Student: The target is a Vibrio protein containing a barstar (barnase inhibitor) domain, with this sequence: MKAPTLDSIEFNFNDYAFGLDRYVMGIWELQMLRFHVLDEQLDSSLVDEINRINQSLGVTVISIDLVELTDLYAESEELNEAIEHSEHSKWLWLHGVDALKDTHFAGWLRSLLTVRTVENVRVVFVAHSQKDLHAVFHDIKAPFFKSTIPLDVDFDT

The starting nanobody is: EVQLVESGGGLVQPGGSLTLSCAASGSTSGIVSMAWYRQAPGKKRELVAEISIFGGTYYMDSVKGRFTISRDNAKNSVYLQMNSLRAEDTAVYYCAALEWGEDGDLTEHWGQGTLVTVSS

The predicted pose of the binder on its target:
């Protein structure tokens, strides 16, 4: 019995009960691109299971801490390599969203994620605090305003 | 085309409760998130609460613990349960529906708003 792949996913939006498998598959099938979540809402078992599901779909999981990047400018090779258009699908956990309070950096990253063909990329921004989450994603002047939706974390793992 | 109709606004005393409703109609299959915004006189419109199609939620700090957003997918409706209301919650509340546009970013549809007044 073969494990499903992204090309073989059949998602029924009318299914009454969603498990984590169906949630992750739905994110891919419905092209739901970018999410925000508080770090305190993620436990290690939930993250591990999301990663396991993605890996079973042939998706490469990458975790990047934006505040640890050595390049303070929009030319980060680590981010470009992670987001670069390819045949491989990637799931990115982006931590250190404080770095996105620099609106030049945030504007560059948003542009990279929206102007290039990134249908193979899914991004979860993990904020350390409610204040950071609001400043980066819900302030009308923030470059990522209206560019993400909340990640659902209410799953049994 | 998506149309949003809010209801449930009104006058309520401090400490009271209200439930706002927003019904979506038309071409709703692309909606991935619904949200409530509010605008008090002389202030900027601000996001109050948001719920994704799969149940992920966000709340602004000042309403967390007092307001609850919920969704009924069968009715294409979203609700905002507002408890422990304060004078500072007085505003016109707007429903928004969000869908992914062709450019890979969210686009929005808005309702006309419903007035909530918290006054003794």
């Amino acid at each position: 019995m073969k494990a499903p792949t992204l090309d073989s996913i059949e998602f029924n939006f009318n299914d009454y009960a969603f498990g984590l498998d169906r949630y992750v598959m739905g994110i891919w099938e419905l092209q739901m691109l970018r999410f925000h979540v508080l770090d305190e809402q993620l436990d290690s078992s939930l993250v591990d299971e999301i990663n396991r599901i993605n890996q079973s779909l042939g998706v490469t999981v990458i975790s990047i801490d934006l505040v640890e990047l050595t390049d303070l400018y929009a030319e980060s090779e680590e981010l470009n390599e992670a987001i670069e258009h390819s045949e491989h699908s990637k799931w990115l956990w982006l931590h250190g969203v404080d770095a996105l309070k620099d609106t030049h950096f945030a504007g560059w990253l948003r542009s990279l994620l929206t102007v290039r063909t990134v249908e193979n990329v899914r991004v979860v921004f993990v904020a350390h605090s409610q204040k950071d989450l609001h400043a980066v994603f819900h302030d009308i002047k923030a470059p990522f305003f209206k560019s993400t939706i909340p990640l659902d974390v209410d799953f049994d793992t | 085309e998506v149309q949003l109709v809010e209801s449930g606004g009104g006058l309520v005393q401090p400490g009271g409760s209200l439930t706002l409703s927003c019904a979506a109609s038309g071409s709703t299959s692309g909606i991935v998130s619904m949200a409530w915004y509010r605008q008090a006189p002389g202030k900027k419109r601000e996001l109050v609460a948001e719920i994704s199609i799969f149940g992920g939620t966000y709340y602004m700090d000042s309403v967390k613990g007092r307001f609850t957003i919920s969704r009924d997918n069968a009715k294409n409706s979203v609700y905002l349960q507002m408890n422990s209301l304060r004078a500072e919650d007085t505003a016109v509340y707007y429903c928004a529906a969000l869908e992914w546009g062709e450019d890979g970013d969210l686009t929005e549809h808005w309702g006309q708003g419903t007035l909530v007044t918290v006054s003794s």

Tutor: All structures and outcomes here are computed predictions, so real binding may differ.

Student: Numbering each chain sequentially, what happens when the binder has isoleucine in place of Ser33, methionine in place of Phe54 and tyrosine in place of Leu106?

Tutor: Ser33 touches target Ile149, Leu106 lies along target Lys146 to Ile149, and Phe54 nestles among target Phe11, Phe18, Tyr23, Leu30 and Met32. Predicted affinity is lower than for the starting design, our baseline. No reliable pose emerges to explain why.

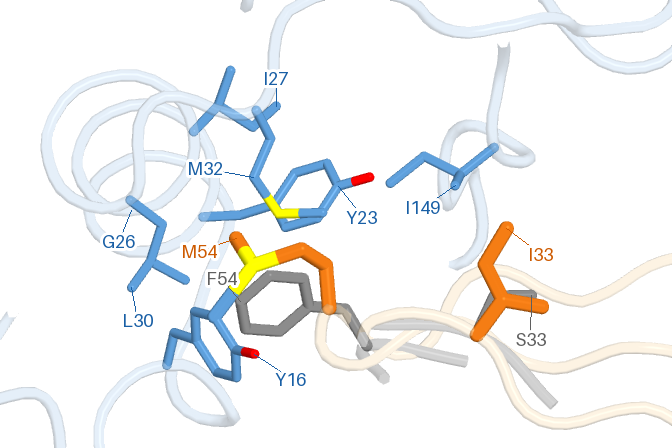
Methionine in place of Phe54 and isoleucine in place of Ser33 near target Tyr23, Met32 and Ile149, with old side chains gray, new ones orange and target residues blue. The close-ups each come from a single predicted structure, whose polar contacts are dashed; the description keeps to bonds found in a majority of the models.

Student: What about isoleucine in place of Glu50 and phenylalanine in place of Gly56?

Tutor: In CDR2, Glu50 rests against target Pro150, while Gly56 grazes target Pro150 to Asp152. This variant scores far below the baseline. Its placement is uncertain, though a ring may crowd the space around glycine.

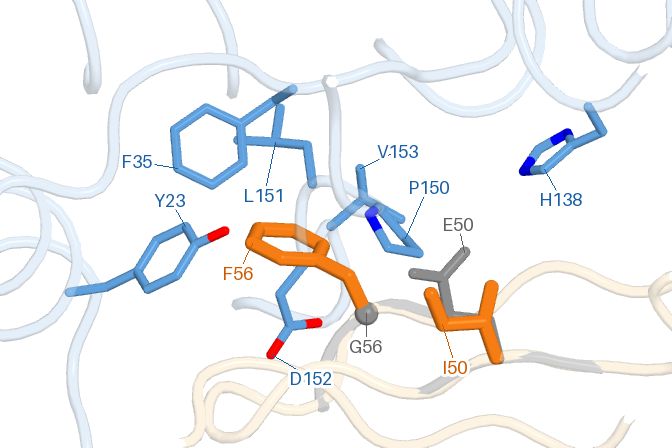
Phenylalanine in place of Gly56 and isoleucine in place of Glu50, overlaid on the baseline pose near target Pro150 and Asp152.

Student: And asparagine in place of Ser52, isoleucine in place of Phe54 and phenylalanine in place of Tyr58?

Tutor: Ser52 brushes target Ile149 and Pro150, and Phe54 occupies its hydrophobic patch. Tyr58 meets target Leu133 and His138 and hydrogen-bonds to target His134. The modelled interaction gets weaker, with no dependable structure to separate the effects.

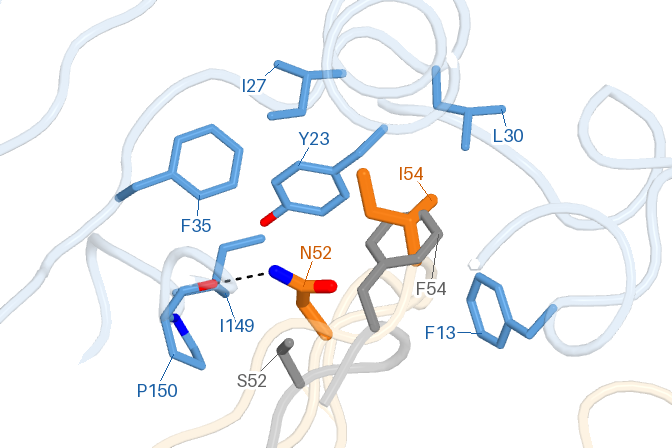
Isoleucine in place of Phe54 and asparagine in place of Ser52, near target Tyr23 and Pro150.

Student: How about glycine in place of Ser52 and proline in place of Ile53?

Tutor: Beside Ser52's light contacts, Ile53 leans on target Phe13 and Met32. Predicted affinity is much lower. The pose is unresolved, but both substitutions alter backbone flexibility and could distort CDR2.

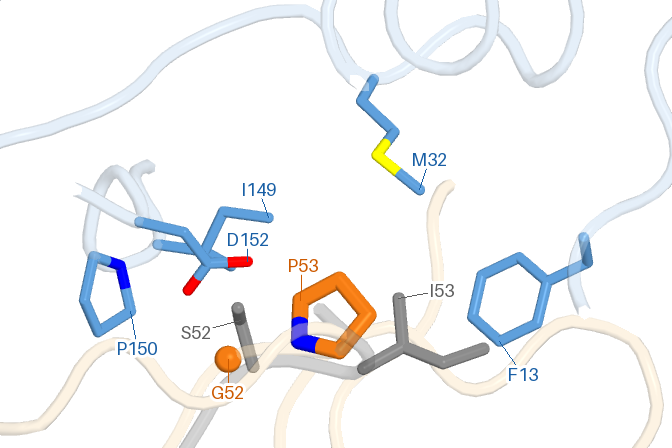
Proline in place of Ile53 and glycine in place of Ser52, near target Phe13 and Met32.

Student: Arginine in place of Gly55, with tryptophan in place of Tyr58?

Tutor: Gly55 just reaches target Asp152, and Tyr58 sits against the target helix carrying Leu133. The pair is predicted to bind far worse. Added bulk may be responsible, but no trustworthy pose shows it.

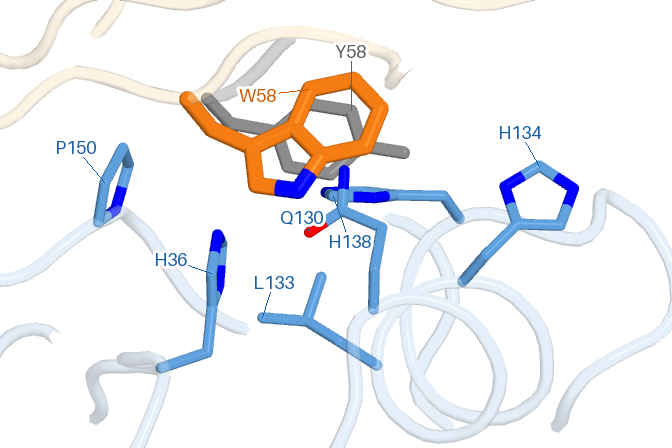
Tryptophan in place of Tyr58, near target Leu133, His134 and His138.

Student: What of glutamate in place of Ser52, proline in place of Phe54 and asparagine in place of Asp105?

Tutor: Ser52 skims target Pro150, and Phe54 fills the hydrophobic patch. Asp105, in CDR3, forms salt bridges with target Arg34 and Arg110 and hydrogen-bonds to target Ser147. The modelled interaction becomes much weaker, without a settled pose. Losing the ring or the charge pairing could contribute.

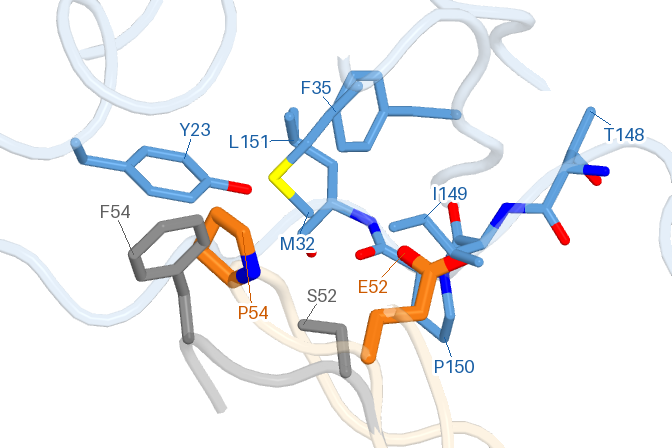
Proline in place of Phe54 and glutamate in place of Ser52, overlaid on the baseline pose near target Tyr23 and Pro150.

Student: And leucine in place of Phe54 alone?

Tutor: That removes the ring lying among target Phe11, Phe18 and Tyr23. The variant scores below the baseline and cannot be placed reliably. Leucine may fill this patch less well in this design.

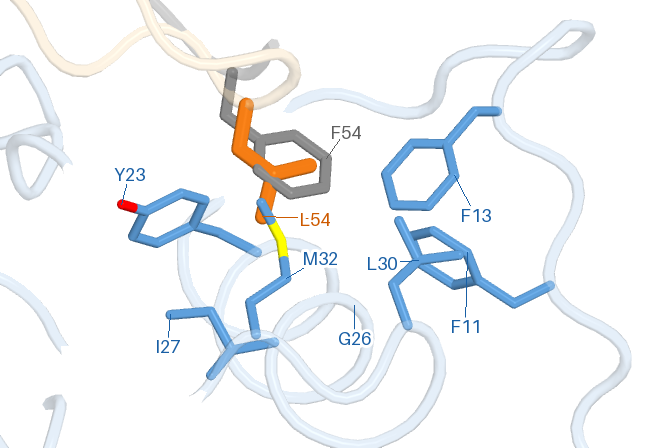
Leucine in place of Phe54, near target Phe11, Tyr23 and Leu30.

Student: Isoleucine in place of Val32?

Tutor: Val32, in CDR1, touches target Met32. Predicted affinity falls sharply. With no credible pose, the contacts cannot explain why one extra carbon costs so much.

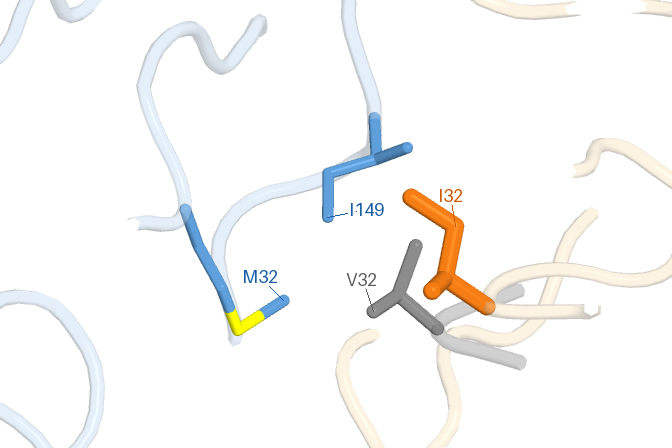
Isoleucine in place of Val32, near target Met32 and Ile149.

Student: What about arginine in place of Gly55, asparagine in place of Tyr58 and phenylalanine in place of Asp105?

Tutor: Gly55 borders target Asp152, Tyr58 bonds to target His134, and Asp105 pairs with the target arginines. This combination is predicted to bind worse. Its geometry is uncertain, though phenylalanine cannot keep those salt bridges.

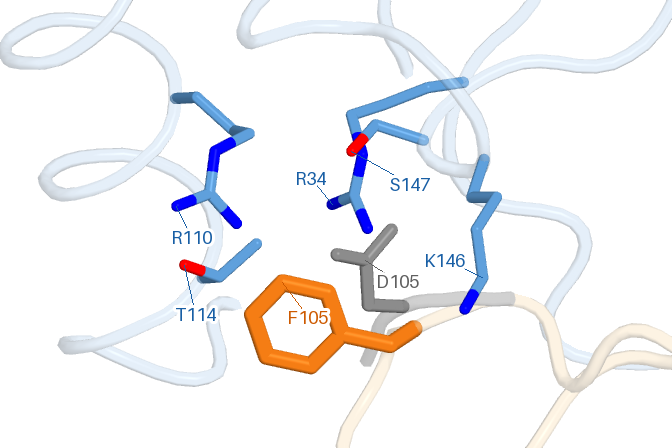
Phenylalanine in place of Asp105, near target Arg34 and Arg110.

Student: And leucine in place of Tyr58?

Tutor: Tyr58 contacts target Leu133, His134 and His138. Predicted affinity is higher, making this the new baseline. Leu58 packs against target Leu38 and Leu133, and the binder shifts. Glu50 gains hydrogen bonds to target His36 and His138, and Ser52 to target Asp152, while Val32 and Trp100 lose packing along target Met32 to Arg34. The smaller hydrophobic side chain probably lets CDR2 settle differently.

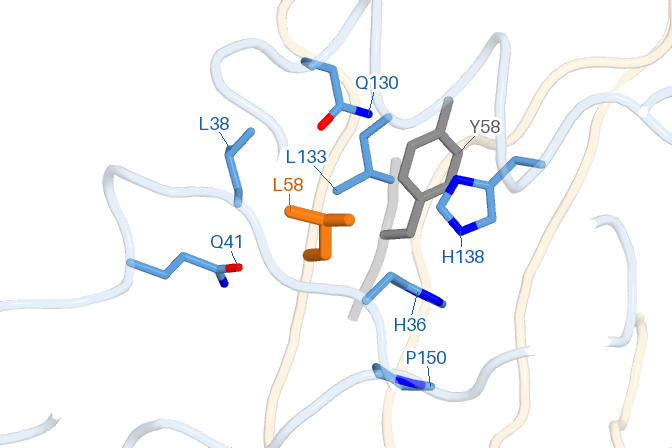
Leucine in place of Tyr58, near target Leu38 and Leu133.

Student: Phenylalanine in place of Ser52?

Tutor: Ser52 now hydrogen-bonds to target Asp152. The variant scores far below the baseline and has no clear pose. Phenylalanine lacks the hydroxyl and is probably too large here.

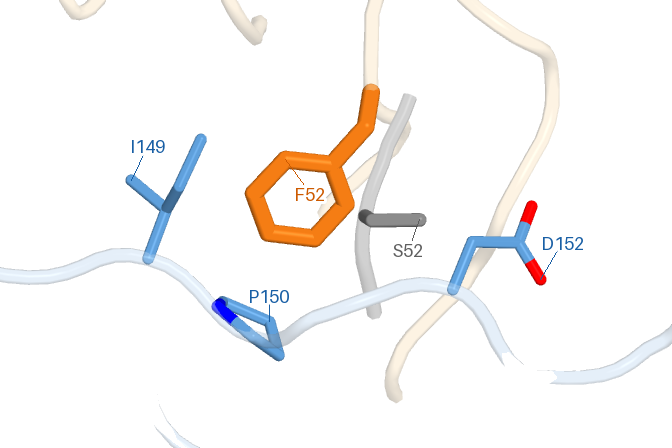
Phenylalanine in place of Ser52, near target Pro150 and Asp152.

Student: How about serine in place of Gly104 and aspartate in place of Glu108?

Tutor: In CDR3, Gly104 grazes target Leu33 and Arg34, and Glu108 rests on target Phe145. The modelled interaction gets stronger, so both carry forward. Ser104 hydrogen-bonds through its backbone to target Arg34 and also bonds to the backbone of target Thr114. Asp108 stays on target Phe145, joined by binder Tyr37. Asp105 gains a salt bridge to target Arg110, though Phe54 leaves target Phe18. CDR3 may be better anchored, but neither substitution is tested alone.

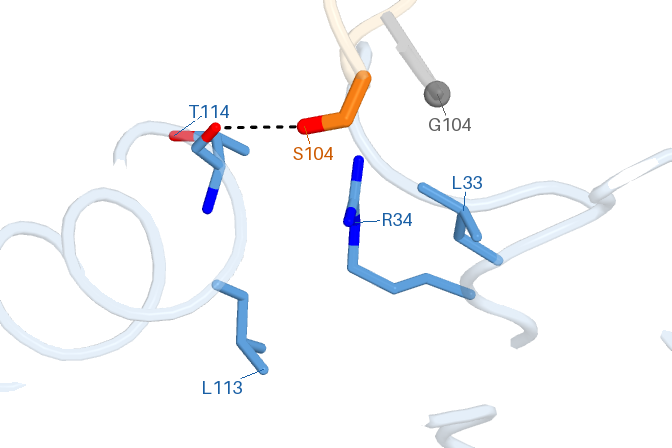
Serine in place of Gly104, near target Arg34 and Thr114.

Student: Serine in place of Thr57?

Tutor: Thr57 only brushes target Gln41. Predicted affinity is about the same, so the baseline keeps threonine. Serine makes the same faint contact and, despite small rearrangements elsewhere, the missing methyl seems unimportant.

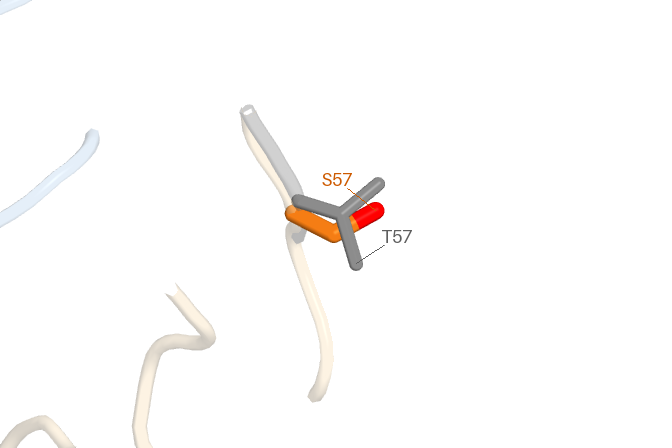
Serine in place of Thr57, with no target residue near enough to draw.

Student: What about valine in place of Ser29, leucine in place of Phe54 and leucine in place of Ser104?

Tutor: Ser29 skims target Leu6, Phe54 now meets target Phe13, Tyr23, Met32 and Asp152, and Ser104 bonds to target Arg34 and Thr114. This variant scores above the baseline and replaces it. Val29 grazes target Asp7. Leu54 contacts target Tyr23 and Phe155, and its backbone bonds to target Asp152. Leu104 keeps the backbone bond to target Arg34 and packs against target Thr114.

Leucine at 54 scores lower alone in the starting design, so either the shifted pose suits it or the other substitutions outweigh its cost.

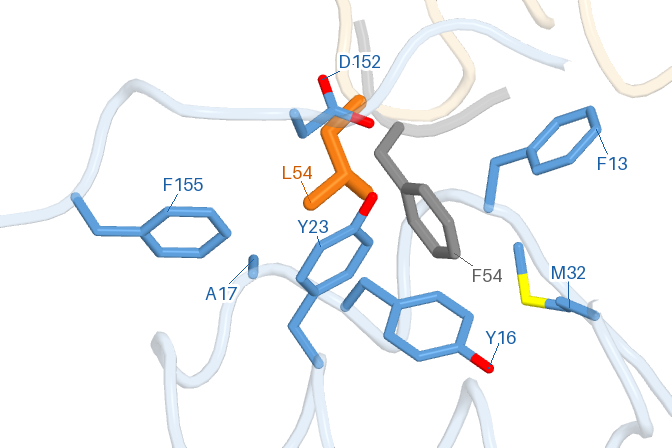
Leucine in place of Phe54, near target Tyr23, Asp152 and Phe155.

Student: And methionine in place of Ile31, asparagine in place of Thr57 and tyrosine in place of Leu58?

Tutor: Ile31 has no consistent partner, Thr57 brushes target Gln41, and Leu58 sits against target Leu38 and Leu133. Predicted affinity is lower. Met31 reaches target Leu6, Asn57 makes no lasting contact, and Tyr58 meets target Gln130 instead of the leucines. Binder Leu106 also loses its backbone bond to target Lys146. That fits a preference for leucine at 58, without isolating it.

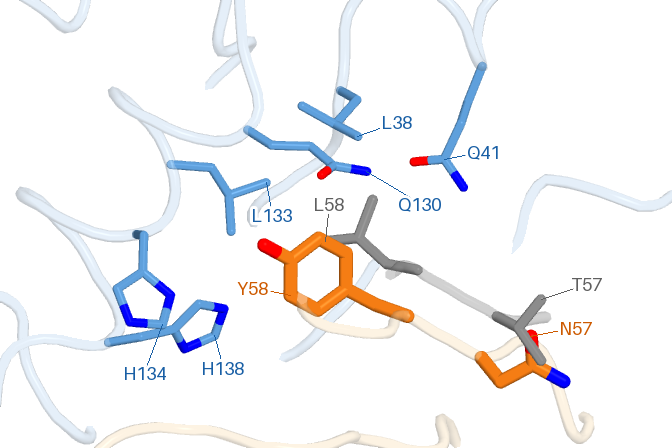
Tyrosine in place of Leu58 and asparagine in place of Thr57, near target Leu38, Gln130 and Leu133.

Student: Asparagine in place of Glu50, lysine in place of Ile53 and glutamine in place of Glu102?

Tutor: Glu50 bonds to target His36 and His138, Ile53 touches target Phe13, and Glu102 has no stable contact. The variant is predicted to bind far worse. No convincing pose results, but disrupted histidine bonds or a charge against a hydrophobic surface could be responsible.

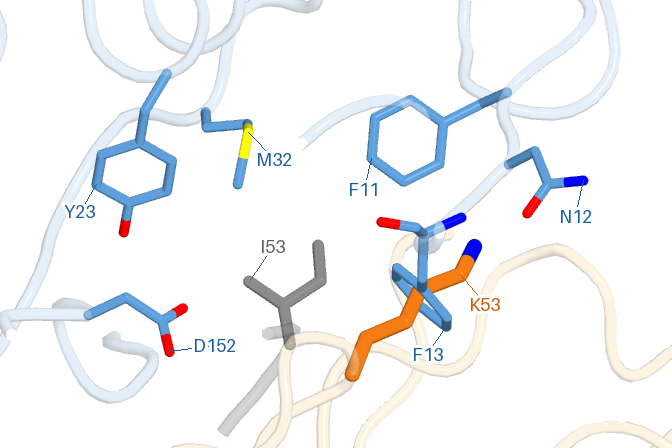
Lysine in place of Ile53, overlaid on the baseline pose near target Phe13 and Met32.

Student: Which design comes out best overall?

Tutor: The one carrying Val29, Leu54, Leu58, Leu104 and Asp108 has a confidently modelled interface and is predicted to bind far better than the start: EVQLVESGGGLVQPGGSLTLSCAASGSTVGIVSMAWYRQAPGKKRELVAEISILGGTLYMDSVKGRFTISRDNAKNSVYLQMNSLRAEDTAVYYCAALEWGEDLDLTDHWGQGTLVTVSS

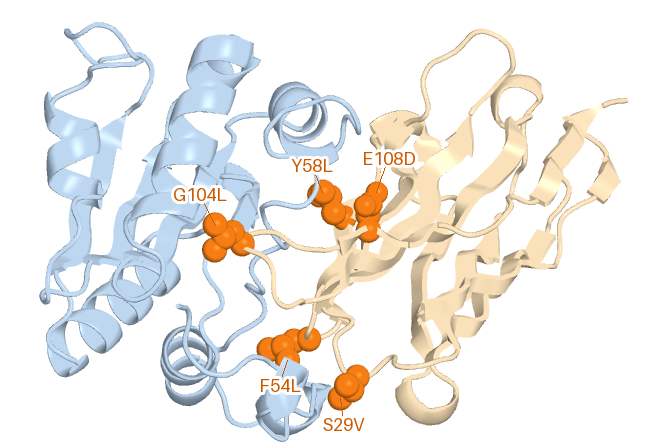
The final complex, with the target pale blue, the binder pale orange and side chains that differ from the start as orange spheres.

Student: So what does this target want from a binder?

Tutor: In CDR2, the predictions most clearly favor leucine at 58, against target Leu38 and Leu133. They also favor a small hydrogen-bonding residue at 52 for target Asp152. With less direct evidence, they point to glutamate at 50 for target His36 and His138, and hydrophobic residues at 53 and 54 for target Phe13 and Tyr23, where the choice at 54 may depend on context.

In CDR3, the favored design pairs Asp105 with target Arg34 and Arg110, and Asp108 with target Lys146. Trp100, Leu104 and Leu106 add packing against target Met32, Thr114 and Ile149, respectively.

The predictions discourage a large ring at 52 and, at least in the starting pose, isoleucine at 32. Proline in CDR2, bulky replacements for Gly55 or Gly56, and removing the charge at 50 or 105 also look unfavorable, though each appears only alongside other substitutions.